Our target is thiamine phosphate synthase from Maritalea, an enzyme of vitamin B1 synthesis; the sequence may cover just one domain. The site we'll look at combines strand residues, small and hydrophobic ones among them, with neighboring loops and helices that carry polar and acidic side chains.

Here is the target: MRAQIYLITPPDAEPAFASTLQSVLKGTEVAAVLIQRGEREDDAYLEVAKALIPIAQNAGAAALLDNMPEAVNKLGADGVHMTGAAKEILNAVKSLKPASIVGAGGIHSKHDAMTKGELNVDYVFFGHLAPSKAADEFTPEELADWWAETMEIPAVGFDPEQTDTKVRFEFRALRENVWSAQDPATRLKQILGAAE

And here is our starting binder, a 124-residue nanobody: QVQLVESGGGLVQAGGSLKVSCAASGRTFSDLSFAWFRQAPGKEREFVSGINIDGDTKYADSVKGRFTISRDNTKNTVSLQMDSLKPEDTAVYYCAATPLKRRFFINEFWYHYWGQGTQVTVSS

Computed backbone of the complex, before any changes:
């Protein structure tokens, strides 16, 4: 099965990032773009989101907001990625599905995965957007392997930091490994070619 | 659940026209967005065209201007009119549906329901 790409924007992206995102998405089949909030205040984040949503959507990808379910309909996004408490995720599911996507992250244990996975989310995300060591018991890769053997809800995860691990995500999450390159568009194509 | 059944495939000469149709049953038709995908021998399945619940459409660059997608909420059908057909259009054509009502996704993952496909063959 062909890997599905889940592309995460830089945490400090500004509206001008739209041109880079458009270049990277051209000629690739990206399933989703998560517009990462980073440390921005609501107004600054909404400005970036307004610029990037149409770029993702015109390329045929789902445009996802970062922990801001109330803005999905107002901005015309396709959904939201939620990392908060299960109650907040459930509220987002009840208000937004099935017309919009709700994904769950912020998973630190198998118990978190089961709790959040039972909320009727569209995917679960193993790994963290910000540097974190919260998954003391298991790596994101170990959680994802266990999840794939146990559950039907799709998992999203980052490519392994070591190349000798066999992690099978339905979605491959990509971020700095694309954006830090001198030519991000070429880097994405190289990453996709190496996975063949 | 939703069942999708394609029809209208066949053999056609290059430059000709063909219409494929997709009949949907089960869940309410008006709640779904639809797309056509195709898969040529030895190639990955690719997006061809989509239509959302509002009737907005999207086309892959390779078919834009030649193909027309439409939906008929009275007959619960989605159709793809294919004009100026080329040998490169030879493929199995799949109808797909999603409850994600407002968007056109080019990635097949976001489509939850799939038909069995109908063969279109364009002879040179």

Numbering runs sequentially along each chain, with no antibody scheme. Every structure you'll hear about is computed, and every verdict on binding is a prediction from a modelled interface score, not a measurement.

## Step 1: W110F

We begin in the binder's CDR3 loop, where Trp110 hydrogen-bonds to the backbone of target Ala31 and rests against Ala62, Ile101 and Phe171. With phenylalanine there, the modelled interface deteriorates. The smaller ring touches Ala31, Ala62 and Ile101, but loses Phe171 and the hydrogen bond, suggesting that tryptophan's reach, its ring NH or both matter.

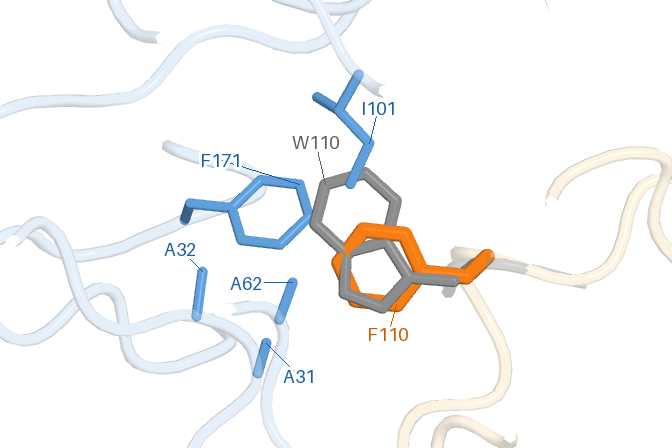
W110F near target Ala31, Ala62, Ile101 and Phe171, with the old side chain gray, the new one orange and target residues blue. Dashes in these pictures mark polar contacts in a single prediction; the text goes by what most predictions agree on, which may be fewer bonds.

## Step 2: R103K

Arg103, also in CDR3, lies against target Gln57, forms a salt bridge with Asp78 and hydrogen-bonds to the Gly76 backbone. Lysine leaves the score essentially unchanged, and we keep the starting design. Only the Gln57 contact survives, so those polar links apparently add little from this position.

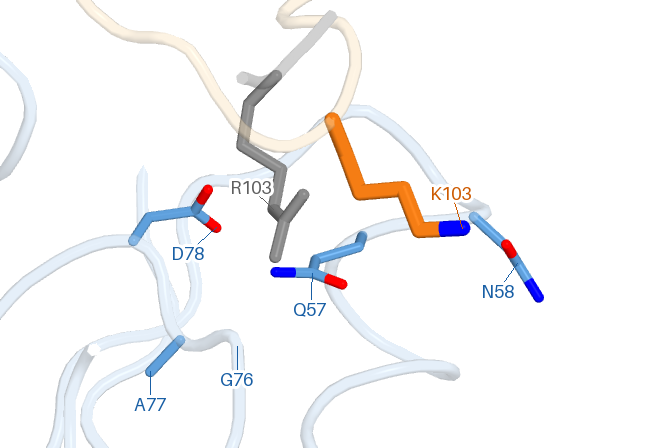
R103K beside target Gln57, Gly76 and Asp78.

## Step 3: K58L

Over in CDR2, the binder's Lys58 donates a hydrogen bond to the backbone of the target's Asn58. Leucine is strongly disfavored by the calculation. No reliable pose emerges, so we can only guess that a greasy side chain suits this spot poorly.

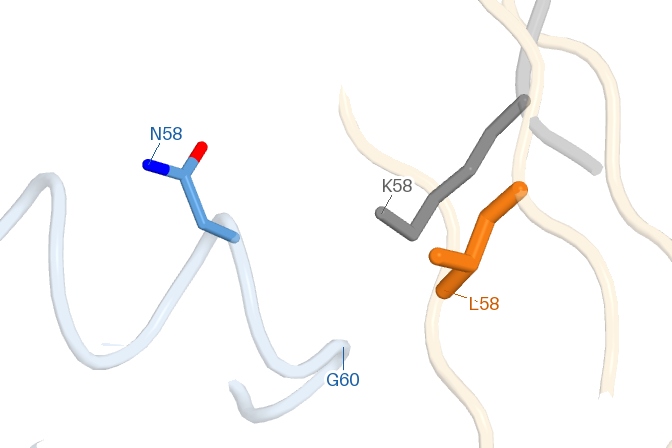
K58L with target Asn58 and Gly60.

## Step 4: W110V

Now valine replaces Trp110, which spans target Ala31, Ala62, Ile101 and Phe171. The result is far inferior by the score, and the model cannot place the binder with confidence. Valine is probably much too short to cover that patch.

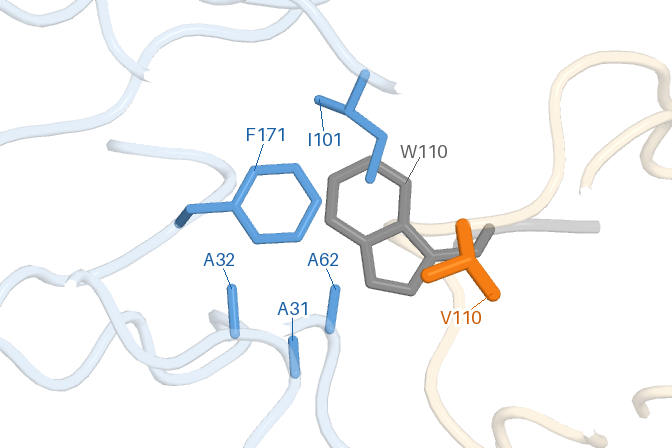
W110V amid target Ala31, Ala62, Ile101 and Phe171.

## Step 5: W110Y

What about tyrosine in place of Trp110, with its hydrophobic contacts and its bond to target Ala31? The modelled interface deteriorates sharply, again without a trustworthy pose. Tyrosine is aromatic and can donate a hydrogen bond, but its hydroxyl may be badly placed here.

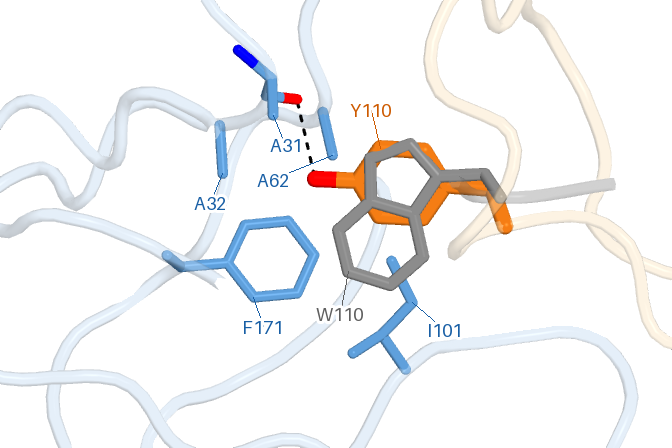
W110Y facing target Ala31, Ala62, Ile101 and Phe171.

## Step 6: N107S

Asn107 in CDR3 hydrogen-bonds to target Gln4 and sits against Ala31. Put in serine, and the modelled interface improves, making N107S the running best. Serine makes the same contacts, so they don't explain the gain; perhaps a smaller polar group fits more easily.

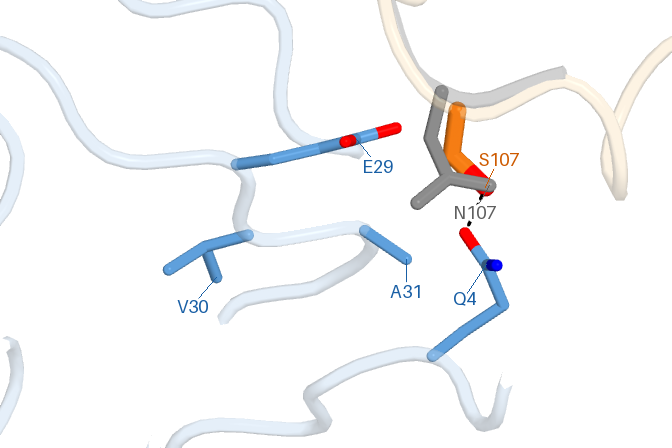
N107S next to target Gln4 and Ala31.

## Step 7: F109K

The binder's Phe109, further along CDR3, leans on target Pro154 and Phe171. The calculation rates lysine about equal, so phenylalanine stays. Lysine gives up Pro154 but touches Glu170 and Phe171. Its long carbon chain may partly stand in for the ring, with its charge comfortable near the glutamate.

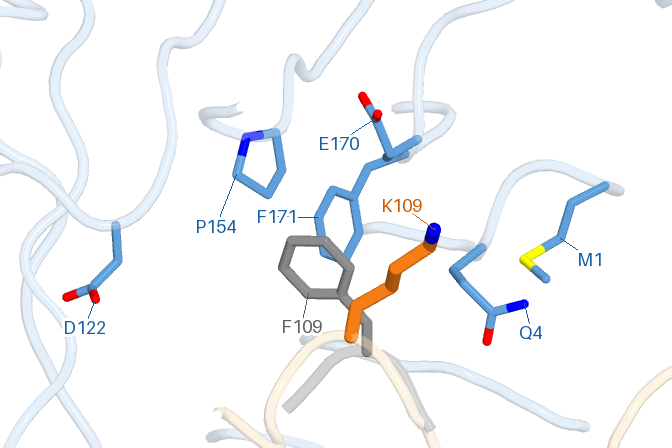
F109K near target Pro154, Glu170 and Phe171.

## Step 8: K58H

This time histidine replaces the binder's Lys58, the partner of the target's Asn58 backbone. The calculation favors it, and the running best becomes K58H/N107S. Notice that His58 has no steady target contact, while binder Phe104 gains one with target Gly60. The benefit may be indirect, and the lysine's hydrogen bond looks dispensable.

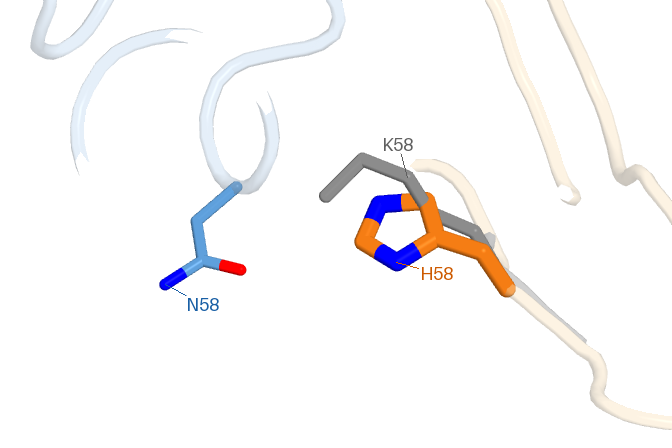
K58H opposite target Asn58.

## Step 9: F105V

In the running best, Phe105 of CDR3 lies against target Ala62 and Asp78. Valine is inferior by the score. It holds on to Ala62 but loses Asp78, probably because it covers less surface than the ring.

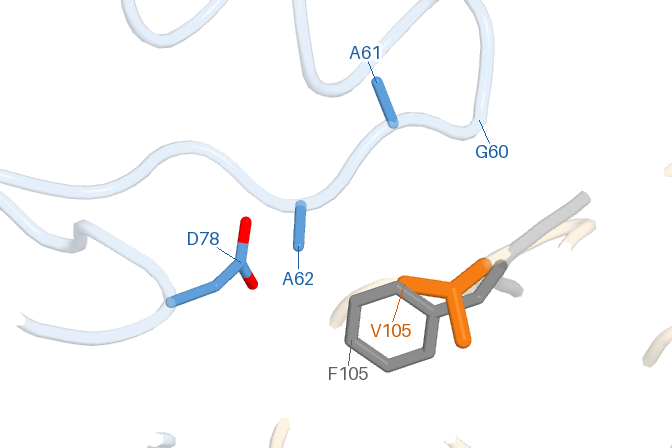
F105V by target Ala62 and Asp78.

## Step 10: R102F

Arg102 in CDR3 began with a hydrogen bond to target Asn73; by now it touches Gln57 and forms a salt bridge with Asp78. With phenylalanine, the modelled interface deteriorates. The ring finds no lasting partner, and binder Lys101 loses its hydrogen bond to Asn73. Binder Arg103 gains a bond to the Gln57 backbone and Phe105 reaches target Ala61, but that apparently cannot make up for the losses.

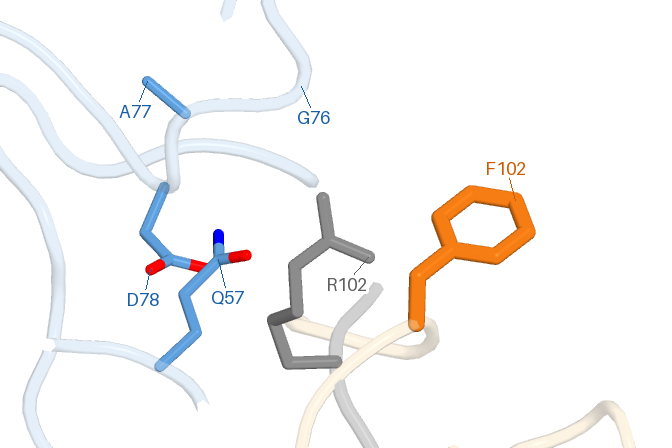
R102F near target Gln57 and Asp78.

## Step 11: F105L

Leucine now takes the place of Phe105, against target Ala62 and Asp78. The calculation disfavors it heavily. Like valine, it retains only Ala62. Being hydrophobic seems insufficient, though the contacts don't tell us why leucine fares worse than valine.

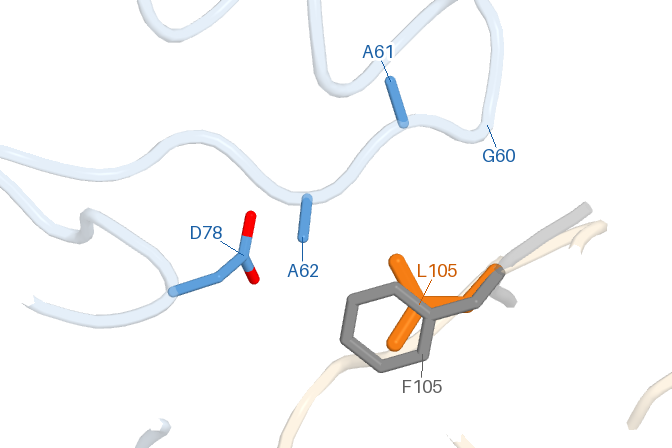
F105L alongside target Ala62 and Asp78.

## Step 12: F105H

Histidine offers a different ring for Phe105's place on target Ala62 and Asp78. By the score, it is far inferior. Both contacts persist, so they don't account for the drop. Taken together, the replacements here suggest a need for a ring that is both flat and nonpolar.

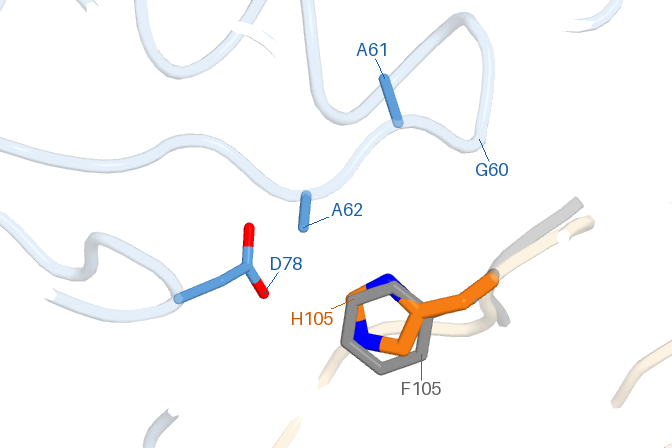
F105H with target Ala62 and Asp78.

## Step 13: R102Y

Next, tyrosine replaces Arg102, which touches target Gln57 and pairs with Asp78. This design is disfavored. Tyr102 makes no stable contact, and binder Lys101 again lets go of target Asn73. A hydroxyl seems a poor substitute for a positive charge beside the aspartate.

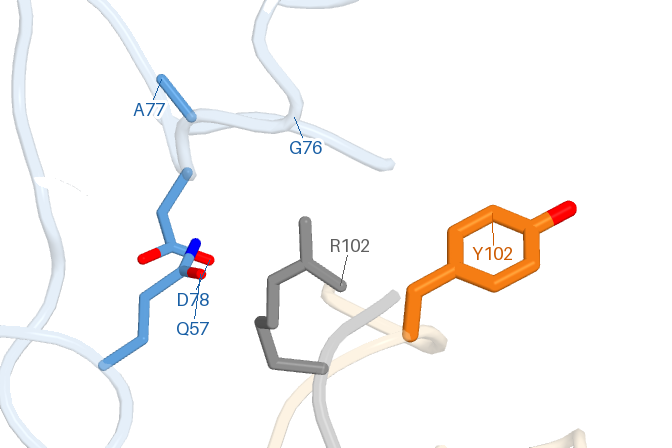
R102Y beside target Gln57 and Asp78.

## Step 14: F109E

Phe109, currently touching target Pro154, Glu170 and Phe171, becomes glutamate. The modelled interface deteriorates. Glu109 meets Gln4, Glu170 and Phe171 but loses Pro154, and the bond from binder Lys101 to target Asn73 disappears. Since lysine also lost Pro154 without penalty, repulsion from Glu170 is the likelier cause.

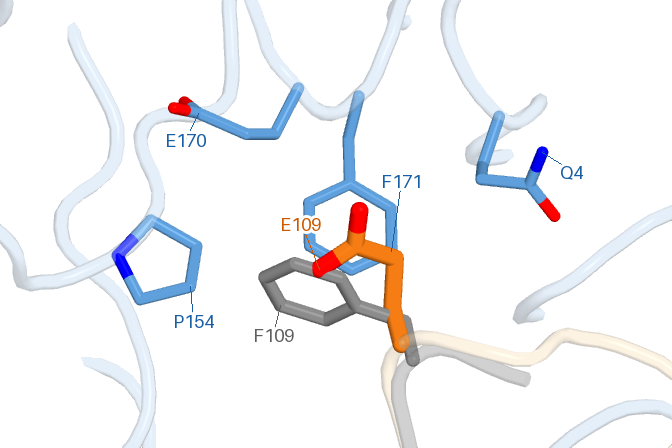
F109E among target Gln4, Pro154, Glu170 and Phe171.

## Step 15: R103S

The binder's Arg103 has no steady target contact in the running best, and here it becomes serine. The result is superior by the score, so we carry forward K58H/R103S/N107S. Serine has no steady contact either, which leaves the reason open. Removing a long, unpaired charged side chain may help the loop settle.

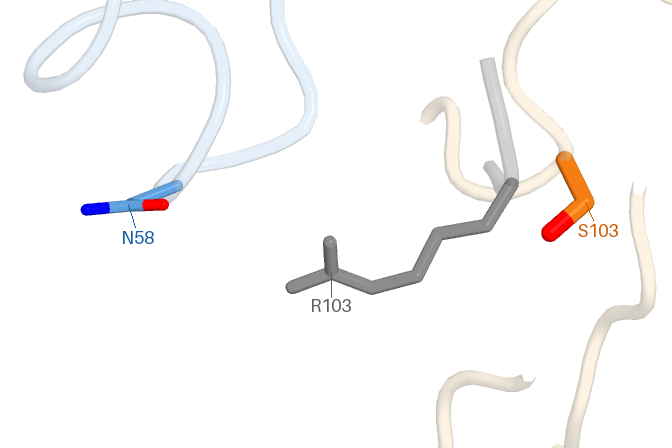
R103S with target Asn58.

## Step 16: R102Y

We see tyrosine at position 102 again, now with Ser103 next door. Arg102 here rests on target Gln57, hydrogen-bonds to the Gln57 and Ala61 backbones, and keeps its salt bridge to Asp78. The modelled interface deteriorates severely. The pose shifts, and tyrosine only grazes Gln57, Asn73, Gly76, Ala77 and Asp78. Binder Lys101 loses Asn73, and Phe104 comes off target Ala59 and Gly60. The arginine probably anchors this stretch, perhaps more so with its neighboring arginine gone.

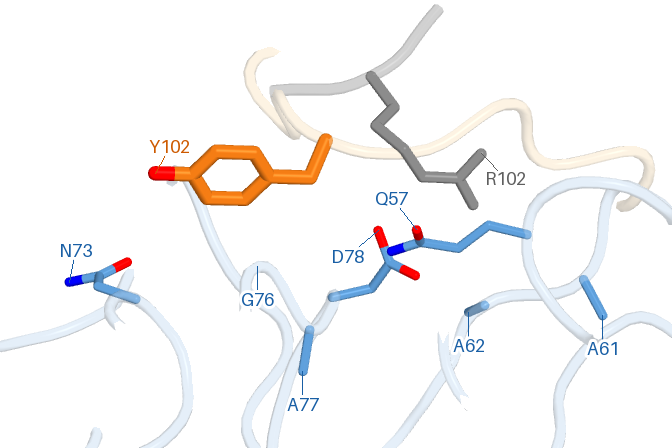
R102Y near target Gln57, Ala61, Asn73, Gly76, Ala77 and Asp78.

## Step 17: L100P

Leu100 in CDR3 nestles against the target's Ser100 and Ile101. The calculation disfavors proline. The binder adopts a different pose, with Pro100 on target Ala62 and Asp78. Proline's short side chain and constrained backbone may be incompatible with the original fit.

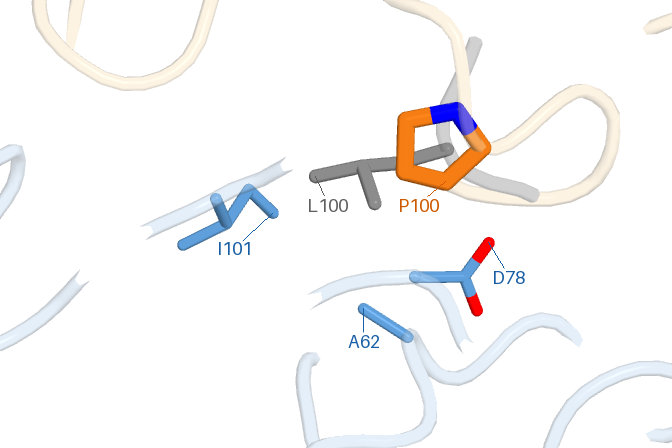
L100P with target Ala62, Asp78 and Ile101, the old binder laid onto the new pose.

## Step 18: W110I

Isoleucine replaces Trp110, which is still bonded to target Ala31 and seated on Ala62, Ile101 and Phe171. The design is far inferior by the score. Ile110 keeps no consistent hold on the target, suggesting that a branched hydrophobe cannot do the work of the broad indole ring.

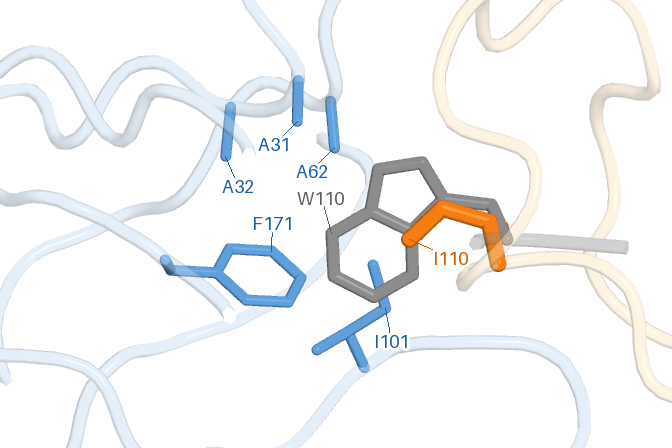
W110I near target Ala31, Ala62, Ile101 and Phe171.

## What this target wants

The best design overall is K58H/R103S/N107S. Its modelled interface is confident and far superior to the starting one.

Here is its sequence: QVQLVESGGGLVQAGGSLKVSCAASGRTFSDLSFAWFRQAPGKEREFVSGINIDGDTHYADSVKGRFTISRDNTKNTVSLQMDSLKPEDTAVYYCAATPLKRSFFISEFWYHYWGQGTQVTVSS

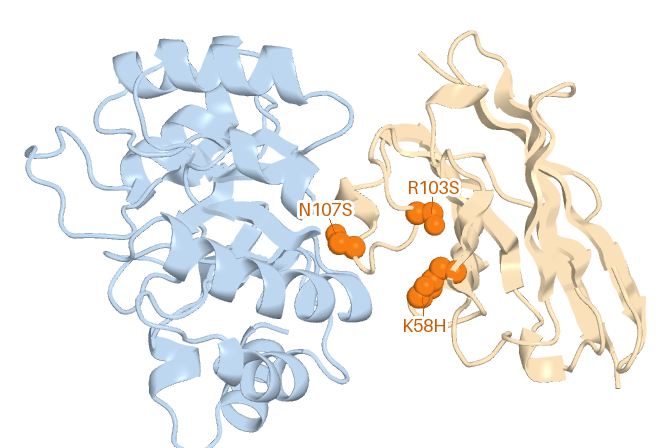
The whole final complex, with the target pale blue, the binder pale orange and the side chains that differ from the start as orange spheres.

So what do the predictions favor? They favor an interface carried by CDR3. Keep tryptophan at binder position 110, covering target Ala62, Ile101 and Phe171 while bonding to the Ala31 backbone. Keep phenylalanine at 105 against Ala62 and Asp78, and arginine at 102 to pair with Asp78 and reach the Gln57 and Ala61 backbones. Leucine suits 100, against target Ser100 and Ile101, and a small polar serine suits 107, beside Gln4. Position 109 accepts phenylalanine or lysine against Phe171.

Other binder residues contribute in the model but were never varied: Pro99 on target Pro98, Lys101 on Asn73 and Ala99, Phe104 on Ala59 and Gly60, and Ile106 on Glu29 and Gly60, with a backbone hydrogen bond to the latter. Away from steady contact, the calculation prefers histidine at binder position 58 and serine at 103.

The predictions argue against smaller side chains at 110, aliphatic or polar substitutes at 105, aromatic rings at 102, an acid at 109, proline at 100 and leucine at 58.